# Side-chain changes in a nanobody against a Bradyrhizobium acyl-CoA dehydrogenase

The target is an acyl-CoA dehydrogenase from Bradyrhizobium, possibly one domain of it: MNYAEFTNDSLTMMYEAVRGALAADDALRGEGEEPRFRVRETPEWKLHASALEAEMLKRGMFFGAIDWSSGQPDLPFER

The starting binder is a nanobody (VHH), numbered sequentially along its chain: EVQLVESGGGLVQPGGSLTLSCAASGSISNILAMAWYRQAPGKKRELVAGITINDRTYYMDSVKGRFTISRDNAKNSVYLQMNSLRAEDTAVYYCAAAVWLDDDIELYWGQGTLVTVSS

A model of the two together, with the target as the first chain:
Amino acid sequence: MNYAEFTNDSLTMMYEAVRGALAADDALRGEGEEPRFRVRETPEWKLHASALEAEMLKRGMFFGAIDWSSGQPDLPFER
Amino acid sequence: EVQLVESGGGLVQPGGSLTLSCAASGSISNILAMAWYRQAPGKKRELVAGITINDRTYYMDSVKGRFTISRDNAKNSVYLQMNSLRAEDTAVYYCAAAVWLDDDIELYWGQGTLVTVSS
Repeated sequence: MNYAEFTNDSLTMMYEAVRGALAADDALRGEGEEPRFRVRETPEWKLHASALEAEMLKRGMFFGAIDWSSGQPDLPFER
Repeated sequence: EVQLVESGGGLVQPGGSLTLSCAASGSISNILAMAWYRQAPGKKRELVAGITINDRTYYMDSVKGRFTISRDNAKNSVYLQMNSLRAEDTAVYYCAAAVWLDDDIELYWGQGTLVTVSS
């Protein structure tokens, strides 16, 4: 996909779509279920996200980077 | 393939309200996000509001507090509640879906629904 043709808002929506798919998978994994989109298991997702980041950085856009390091469920209590 | 059909556009006075609806059909299981874009004459198409499958929402600054995006998973539909409408909100509004297909995200577009805000 040629990301140079997208507006800044479209890039933002697509990047947030990747973040949302990852969060949905992680929530299912936290419940002991199979991930719906297999984002962490499918390297094309990370490649797509990286291409979006590269275009956004080229444009000087600010964004919160996706955290690929966590696959664990949220813990509701303190240690 | 995803098909998107918008409805709810029309003529409204400043300060009025409209609700836009977008129904998705076809291969909808891979929709990651749905959104509303708008395009006024002579302007670029701009993202108005979006909602991800994990219910994260995004709004352009000029509509925050006036517009609300919501989703009904049972109907595979997304809605844009537009309150306190202004002349500047006049545009063709397009539903969009971000779909994971063939190892990439693809955007699908509806045909648009016209919103006119005028006295």

All structures and outcomes here come from computation, not from measurement.

1. W100→N. The binder's W100, in CDR3, rests against target E44, W45 and H48. Once this change is made, binding is expected to fall sharply relative to the starting sequence, which remains the working design. The variant cannot be placed on the target with confidence, so its contacts are unknown. A small, polar amide probably cannot replace the broad surface that an indole offers to two aromatic neighbours.

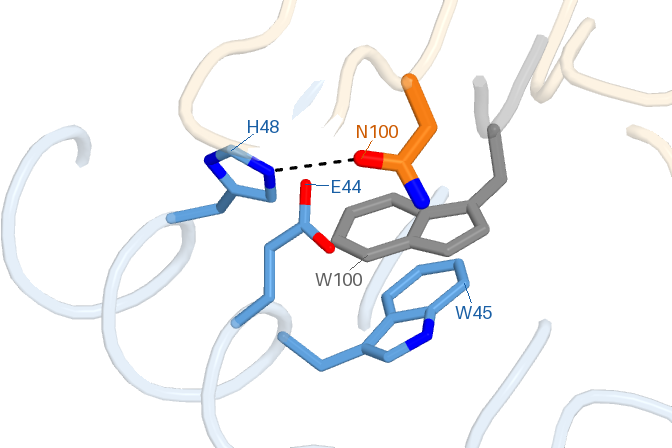
W100→N beside target E44, W45 and H48, with the old side chain in gray, the new one in orange and target residues in blue. These views use one predicted model apiece and draw its polar contacts as dashes; the text counts only contacts that most of the models share.

2. W100→R/I105→G. Both positions lie in CDR3, where W100 meets target E44, W45 and H48, and I105 meets target M14 and H48. Scored against the target, this variant shows a large loss in predicted affinity. No reliable binding mode emerges. Arginine could in principle pair with target E44, but the variant gives up an aromatic ring and a branched hydrophobic side chain at once, and we cannot divide the cost between them.

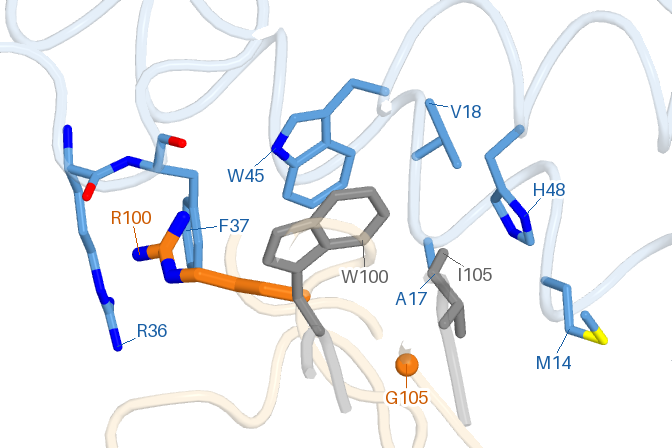
W100→R/I105→G laid onto the earlier design's pose, among target residues including M14, F37, W45 and H48.

3. A33→Y/D104→I. In CDR1, A33 touches target A17; in CDR3, D104 touches target M1 and hydrogen-bonds to target Y3 and H48. My read of the prediction is a probable loss in affinity. The tyrosine reaches target M13, M14 and A17, while the isoleucine finds no lasting partner. The binder's L47 also loses its backbone hydrogen bond to target D9. The bulky ring may displace its neighbours, or the missing aspartate may matter. Notice that one residue can gain contacts while the design as a whole suffers.

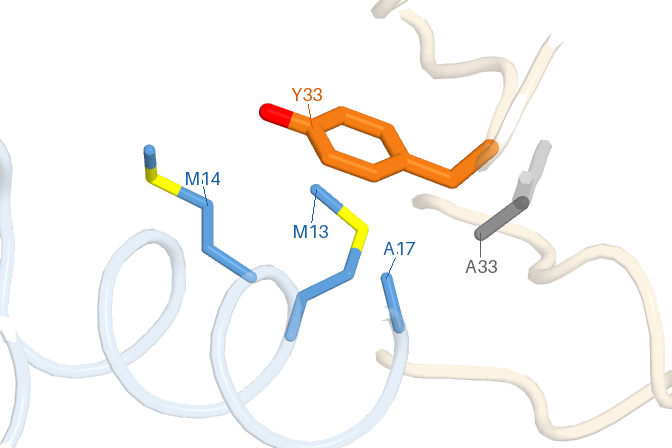
A33→Y with target M13, M14 and A17.

4. N54→P. The binder's N54, in CDR2, lies against G20 and A23 on a target helix. This variant is predicted to be a much weaker binder than the working design. Its placement is too uncertain to supply contacts. Proline restricts the backbone and removes an amide hydrogen, so it plausibly disturbs the shape of the loop.

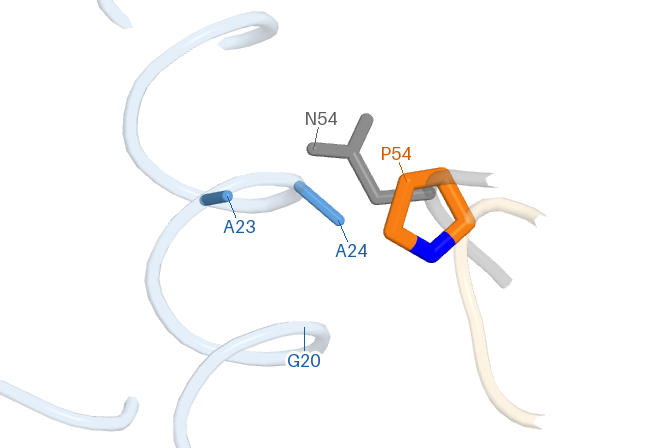
N54→P with target G20, A23 and A24.

5. W100→Y. Another aromatic residue replaces the CDR3 tryptophan that contacts target E44, W45 and H48. Relative to the working design, the variant is predicted to bind worse. Tyrosine lies against target W45 and hydrogen-bonds to it, but no longer covers E44 or H48. The binder's D104 also loses its hydrogen bond to target H48. The penalty is smaller than with asparagine, which suggests that a single ring does part of the indole's job.

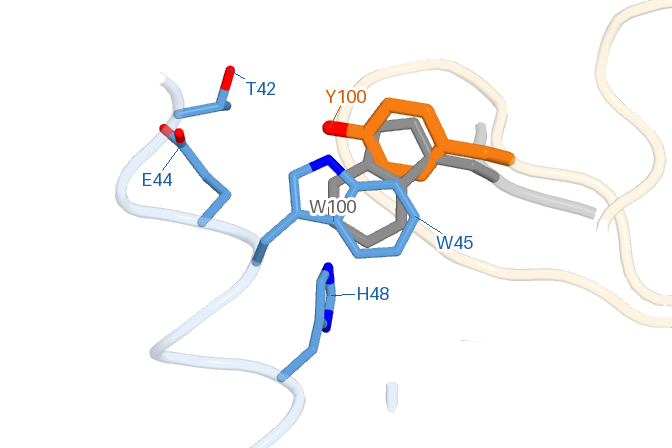
W100→Y with target T42, E44, W45 and H48.

6. I53→N/N54→A. In CDR2, I53 leans on target F37, and N54 on target G20 and A23. The computed binding outlook is strongly negative. The model settles on no trustworthy complex. Losing a hydrophobic partner for the target's phenylalanine could be responsible, as could losing a polar side chain that supports the loop; the pair does not separate these explanations.

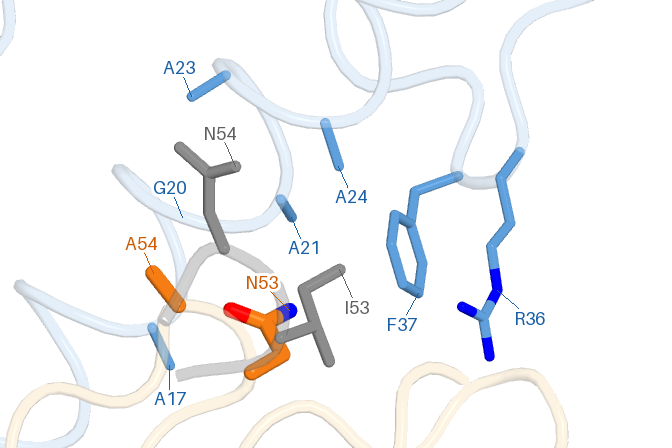
I53→N/N54→A with target residues including G20, A23, R36 and F37.

7. N54→D. An acid of nearly the same shape replaces the CDR2 amide that touches target G20 and A23. With this change, binding is expected to increase greatly, and the variant becomes the working design. Aspartate keeps the contact with target G20. Elsewhere, binder T52 reaches target A17 and binder Y58 hydrogen-bonds to target D9, while binder A33, A35 and Y37 lose some packing. These exchanges do not readily explain so large a gain. The negative charge may suit a region that includes target R19 and R36, or aspartate may steady the turn, but it forms no modelled salt bridge with the target.

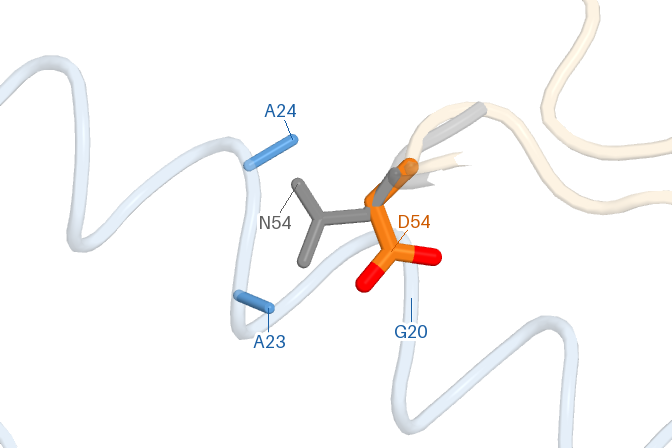
N54→D with target G20, A23 and A24.

8. M34→V/G50→S. In the working design, which now carries D54, both M34 in CDR1 and G50 in CDR2 only graze target M13. Against the target, the variant registers a loss in predicted affinity. Valine makes no persistent contact, and serine remains marginal. Binder D104 gains hydrogen bonds to target Y3 and H48, but binder L47, T52 and I53 lose their packing with target M13, A17 and R36, respectively. The effect is probably indirect, through the way these positions support the loops.

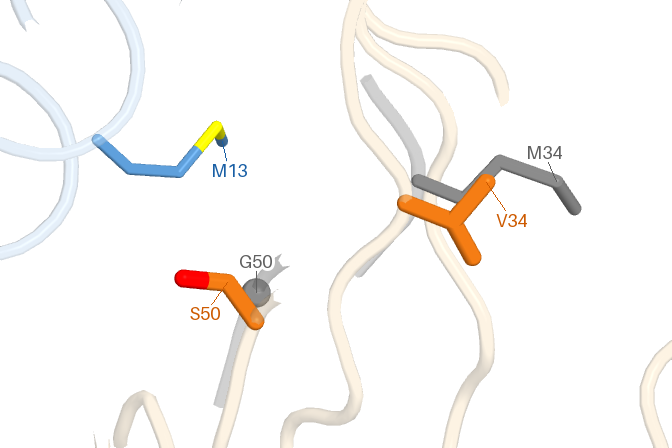
M34→V/G50→S with target M13.

9. S29→V/A33→G. In CDR1, S29 makes a backbone hydrogen bond to target R36, and A33 now only brushes target M13 and A17. I read the prediction as probably no real difference, and the changes are not kept. Valine preserves the hydrogen bond, as we might expect of a main-chain interaction, and glycine has no steady contact. Neither original side chain seems essential in this setting, although opposing effects could cancel.

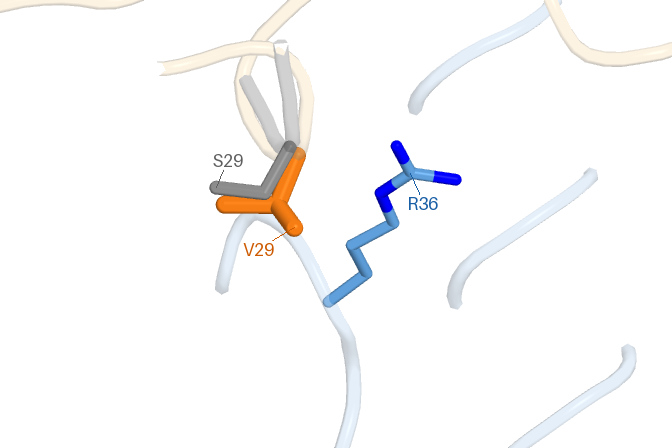
S29→V with target R36.

10. D103→G. The binder's D103, in CDR3, sits against target E44, placing two negative charges close together. The variant is modelled as a far weaker binder than the working design. Glycine removes that charge pairing but hardly reaches target E44, and binder I105 loses contact with target M1. The aspartate's packing may outweigh the repulsion, or glycine may leave CDR3 too flexible. A contact that looks unfavourable is not always safe to remove.

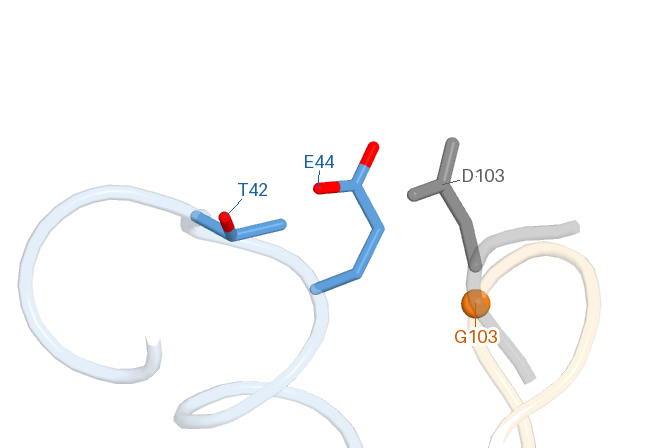
D103→G with target T42 and E44.

11. W100→Q. Glutamine replaces the CDR3 indole that spans target E44, W45 and H48. Compared with the working design, this variant is expected to bind much worse. Of those three partners, only W45 remains, and a new backbone hydrogen bond between binder D103 and target H48 does not make up the difference. As with asparagine, the likely problem is the loss of a wide, rigid aromatic face.

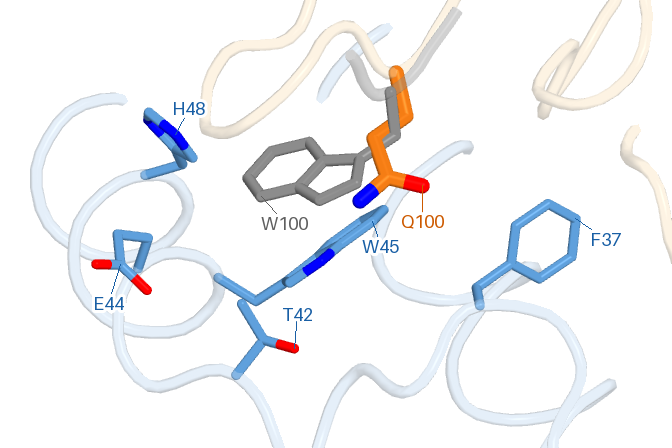
W100→Q with target F37, T42, E44, W45 and H48.

12. I31→K/Y58→K. In CDR1, I31 lightly touches target R36 and F37; in CDR2, Y58 lies across target D9, T12 and M13 and hydrogen-bonds to D9. The predicted outlook for binding is negative. Binder K58 forms a salt bridge with target D9 and keeps T12, but gives up M13. Binder K31 finds no stable partner, and its neighbour L32 loses target A17. A positive charge near target R36 may be unwelcome, or the lost ring may matter. Either way, the salt bridge is not enough to carry the pair.

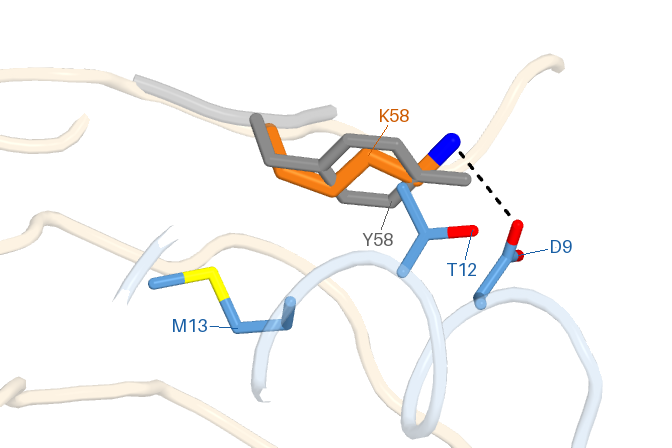
Y58→K with target D9, T12 and M13.

13. D103→E. This change lengthens the CDR3 acid beside target E44 by one methylene. Once it is included, binding is expected to decrease relative to the working design. Glutamate has the same packing and the same close like charge, while binder T52 loses target A17, so the contacts explain little. Taken with the glycine result, this suggests that aspartate's particular length and geometry suit the loop.

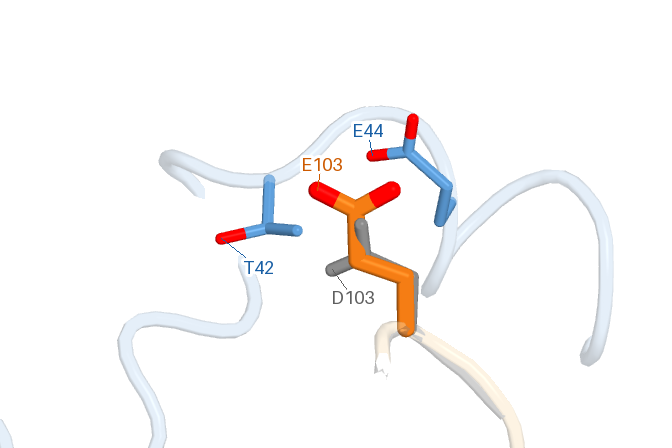
D103→E with target T42 and E44.

14. Y58→I/I105→E. In CDR2, Y58 contacts target D9, T12 and M13, with a hydrogen bond to D9; in CDR3, I105 contacts target M1, M14 and H48. Scored against the target, the variant gives a gain in predicted affinity, and both changes join D54 in the working design. Binder I58 now rests on target E16. Binder E105 still lies against target M14 and H48 and adds a hydrogen bond to the histidine. Binder A33 regains target A17, and binder A35 and Y37 regain target M13. Glutamate plausibly offers both a nonpolar stem and a polar tip, while isoleucine may let the binder settle against the helix. Neither change is tested alone, so the credit belongs to the pair.

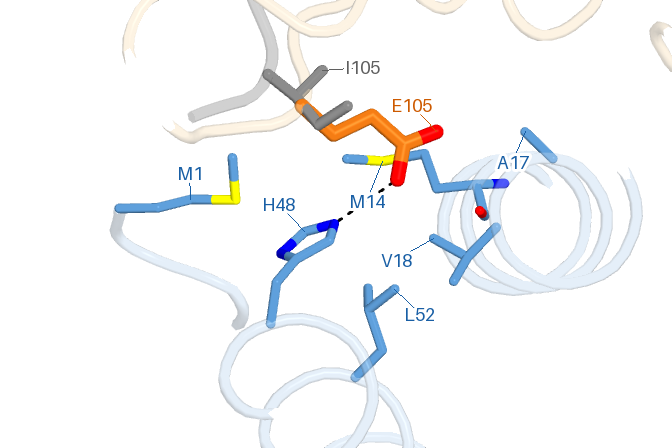
I105→E with target residues including M1, M14 and H48.

15. W100→R/L107→R. In CDR3, W100 covers target E44, W45 and H48, and L107 covers target F6 and M14. My reading of the computed result is a large loss in affinity. No dependable arrangement of the two chains is found. Both changes put a charge where a hydrophobic side chain meets the target, which probably costs both packing and desolvation energy, though their separate effects are unknown.

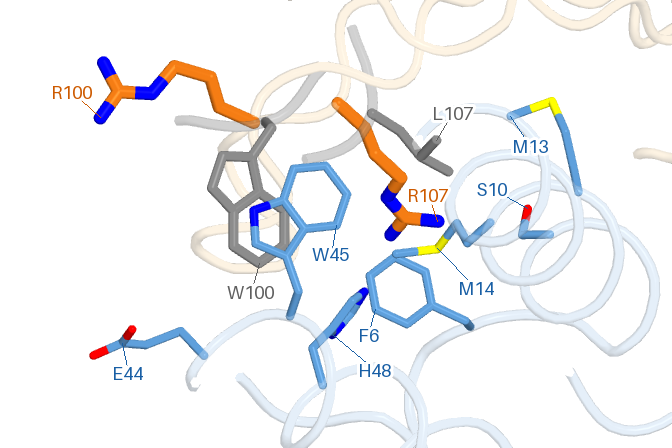
W100→R/L107→R laid onto the earlier design's pose, among target residues including F6, M14, E44, W45 and H48.

16. T52→V/D54→Y. In CDR2, T52 touches target E16, and D54 touches target G20 and A23. This variant is predicted to be a weaker binder than the working design and is set aside. Valine keeps target E16, while tyrosine leaves target G20 for A23, A24 and A27. Binder R56 loses target R19, and binder A33 loses target A17. Given the earlier gain from aspartate, its removal is a reasonable suspect, but the loss of threonine's hydroxyl may contribute.

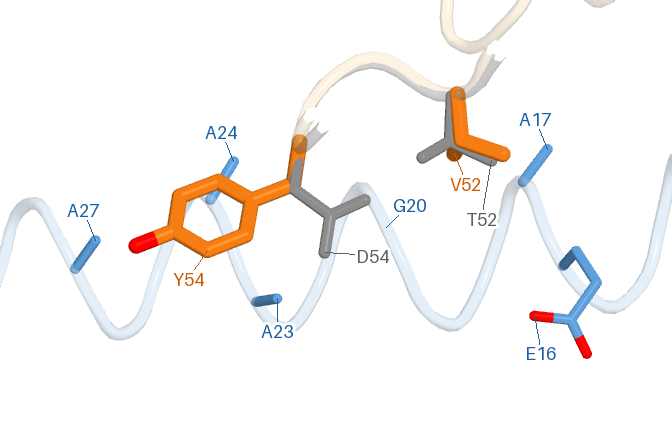
T52→V/D54→Y with target residues including E16, G20, A23, A24 and A27.

The best design overall carries N54→D/Y58→I/I105→E and is predicted to bind far better than the start, with a confidently modelled interface: EVQLVESGGGLVQPGGSLTLSCAASGSISNILAMAWYRQAPGKKRELVAGITIDDRTIYMDSVKGRFTISRDNAKNSVYLQMNSLRAEDTAVYYCAAAVWLDDDEELYWGQGTLVTVSS

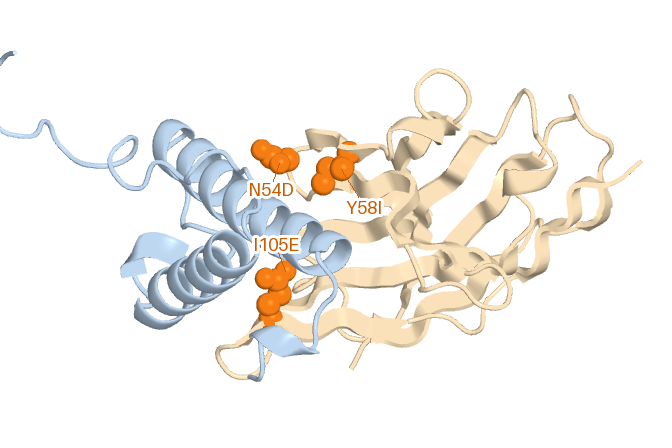
The whole final complex, with the target in pale blue, the binder in pale orange and the side chains changed by N54→D/Y58→I/I105→E as orange spheres.

What does this target want from a binder? The predictions favour tryptophan at binder position 100, spread across target E44, W45 and H48. They favour aspartate at 54, beside target G20 and A23, and aspartate at 103, despite the nearby target E44. Single changes support all three preferences. Isoleucine at 58 and glutamate at 105 are favoured as a pair, the first against target E16 and the second against target M14 and H48.

Around these positions, the modelled interface is largely hydrophobic: binder L32 and I53 meet target F37, binder A35, Y37 and L47 meet target M13, and binder L107 meets target F6 and M14. The framework residues Y37 and L47 also hydrogen-bond to target S10 and D9, respectively. Binder position 29 acts through its backbone and appears more tolerant.

The predictions argue against a smaller or more polar residue at binder position 100, proline at 54, and glycine or glutamate at 103. With less certainty, because the changes come in pairs, they also discourage bulky rings at 33 or 54, a polar residue at 53, and new positive charges at 31, 58, 100 or 107.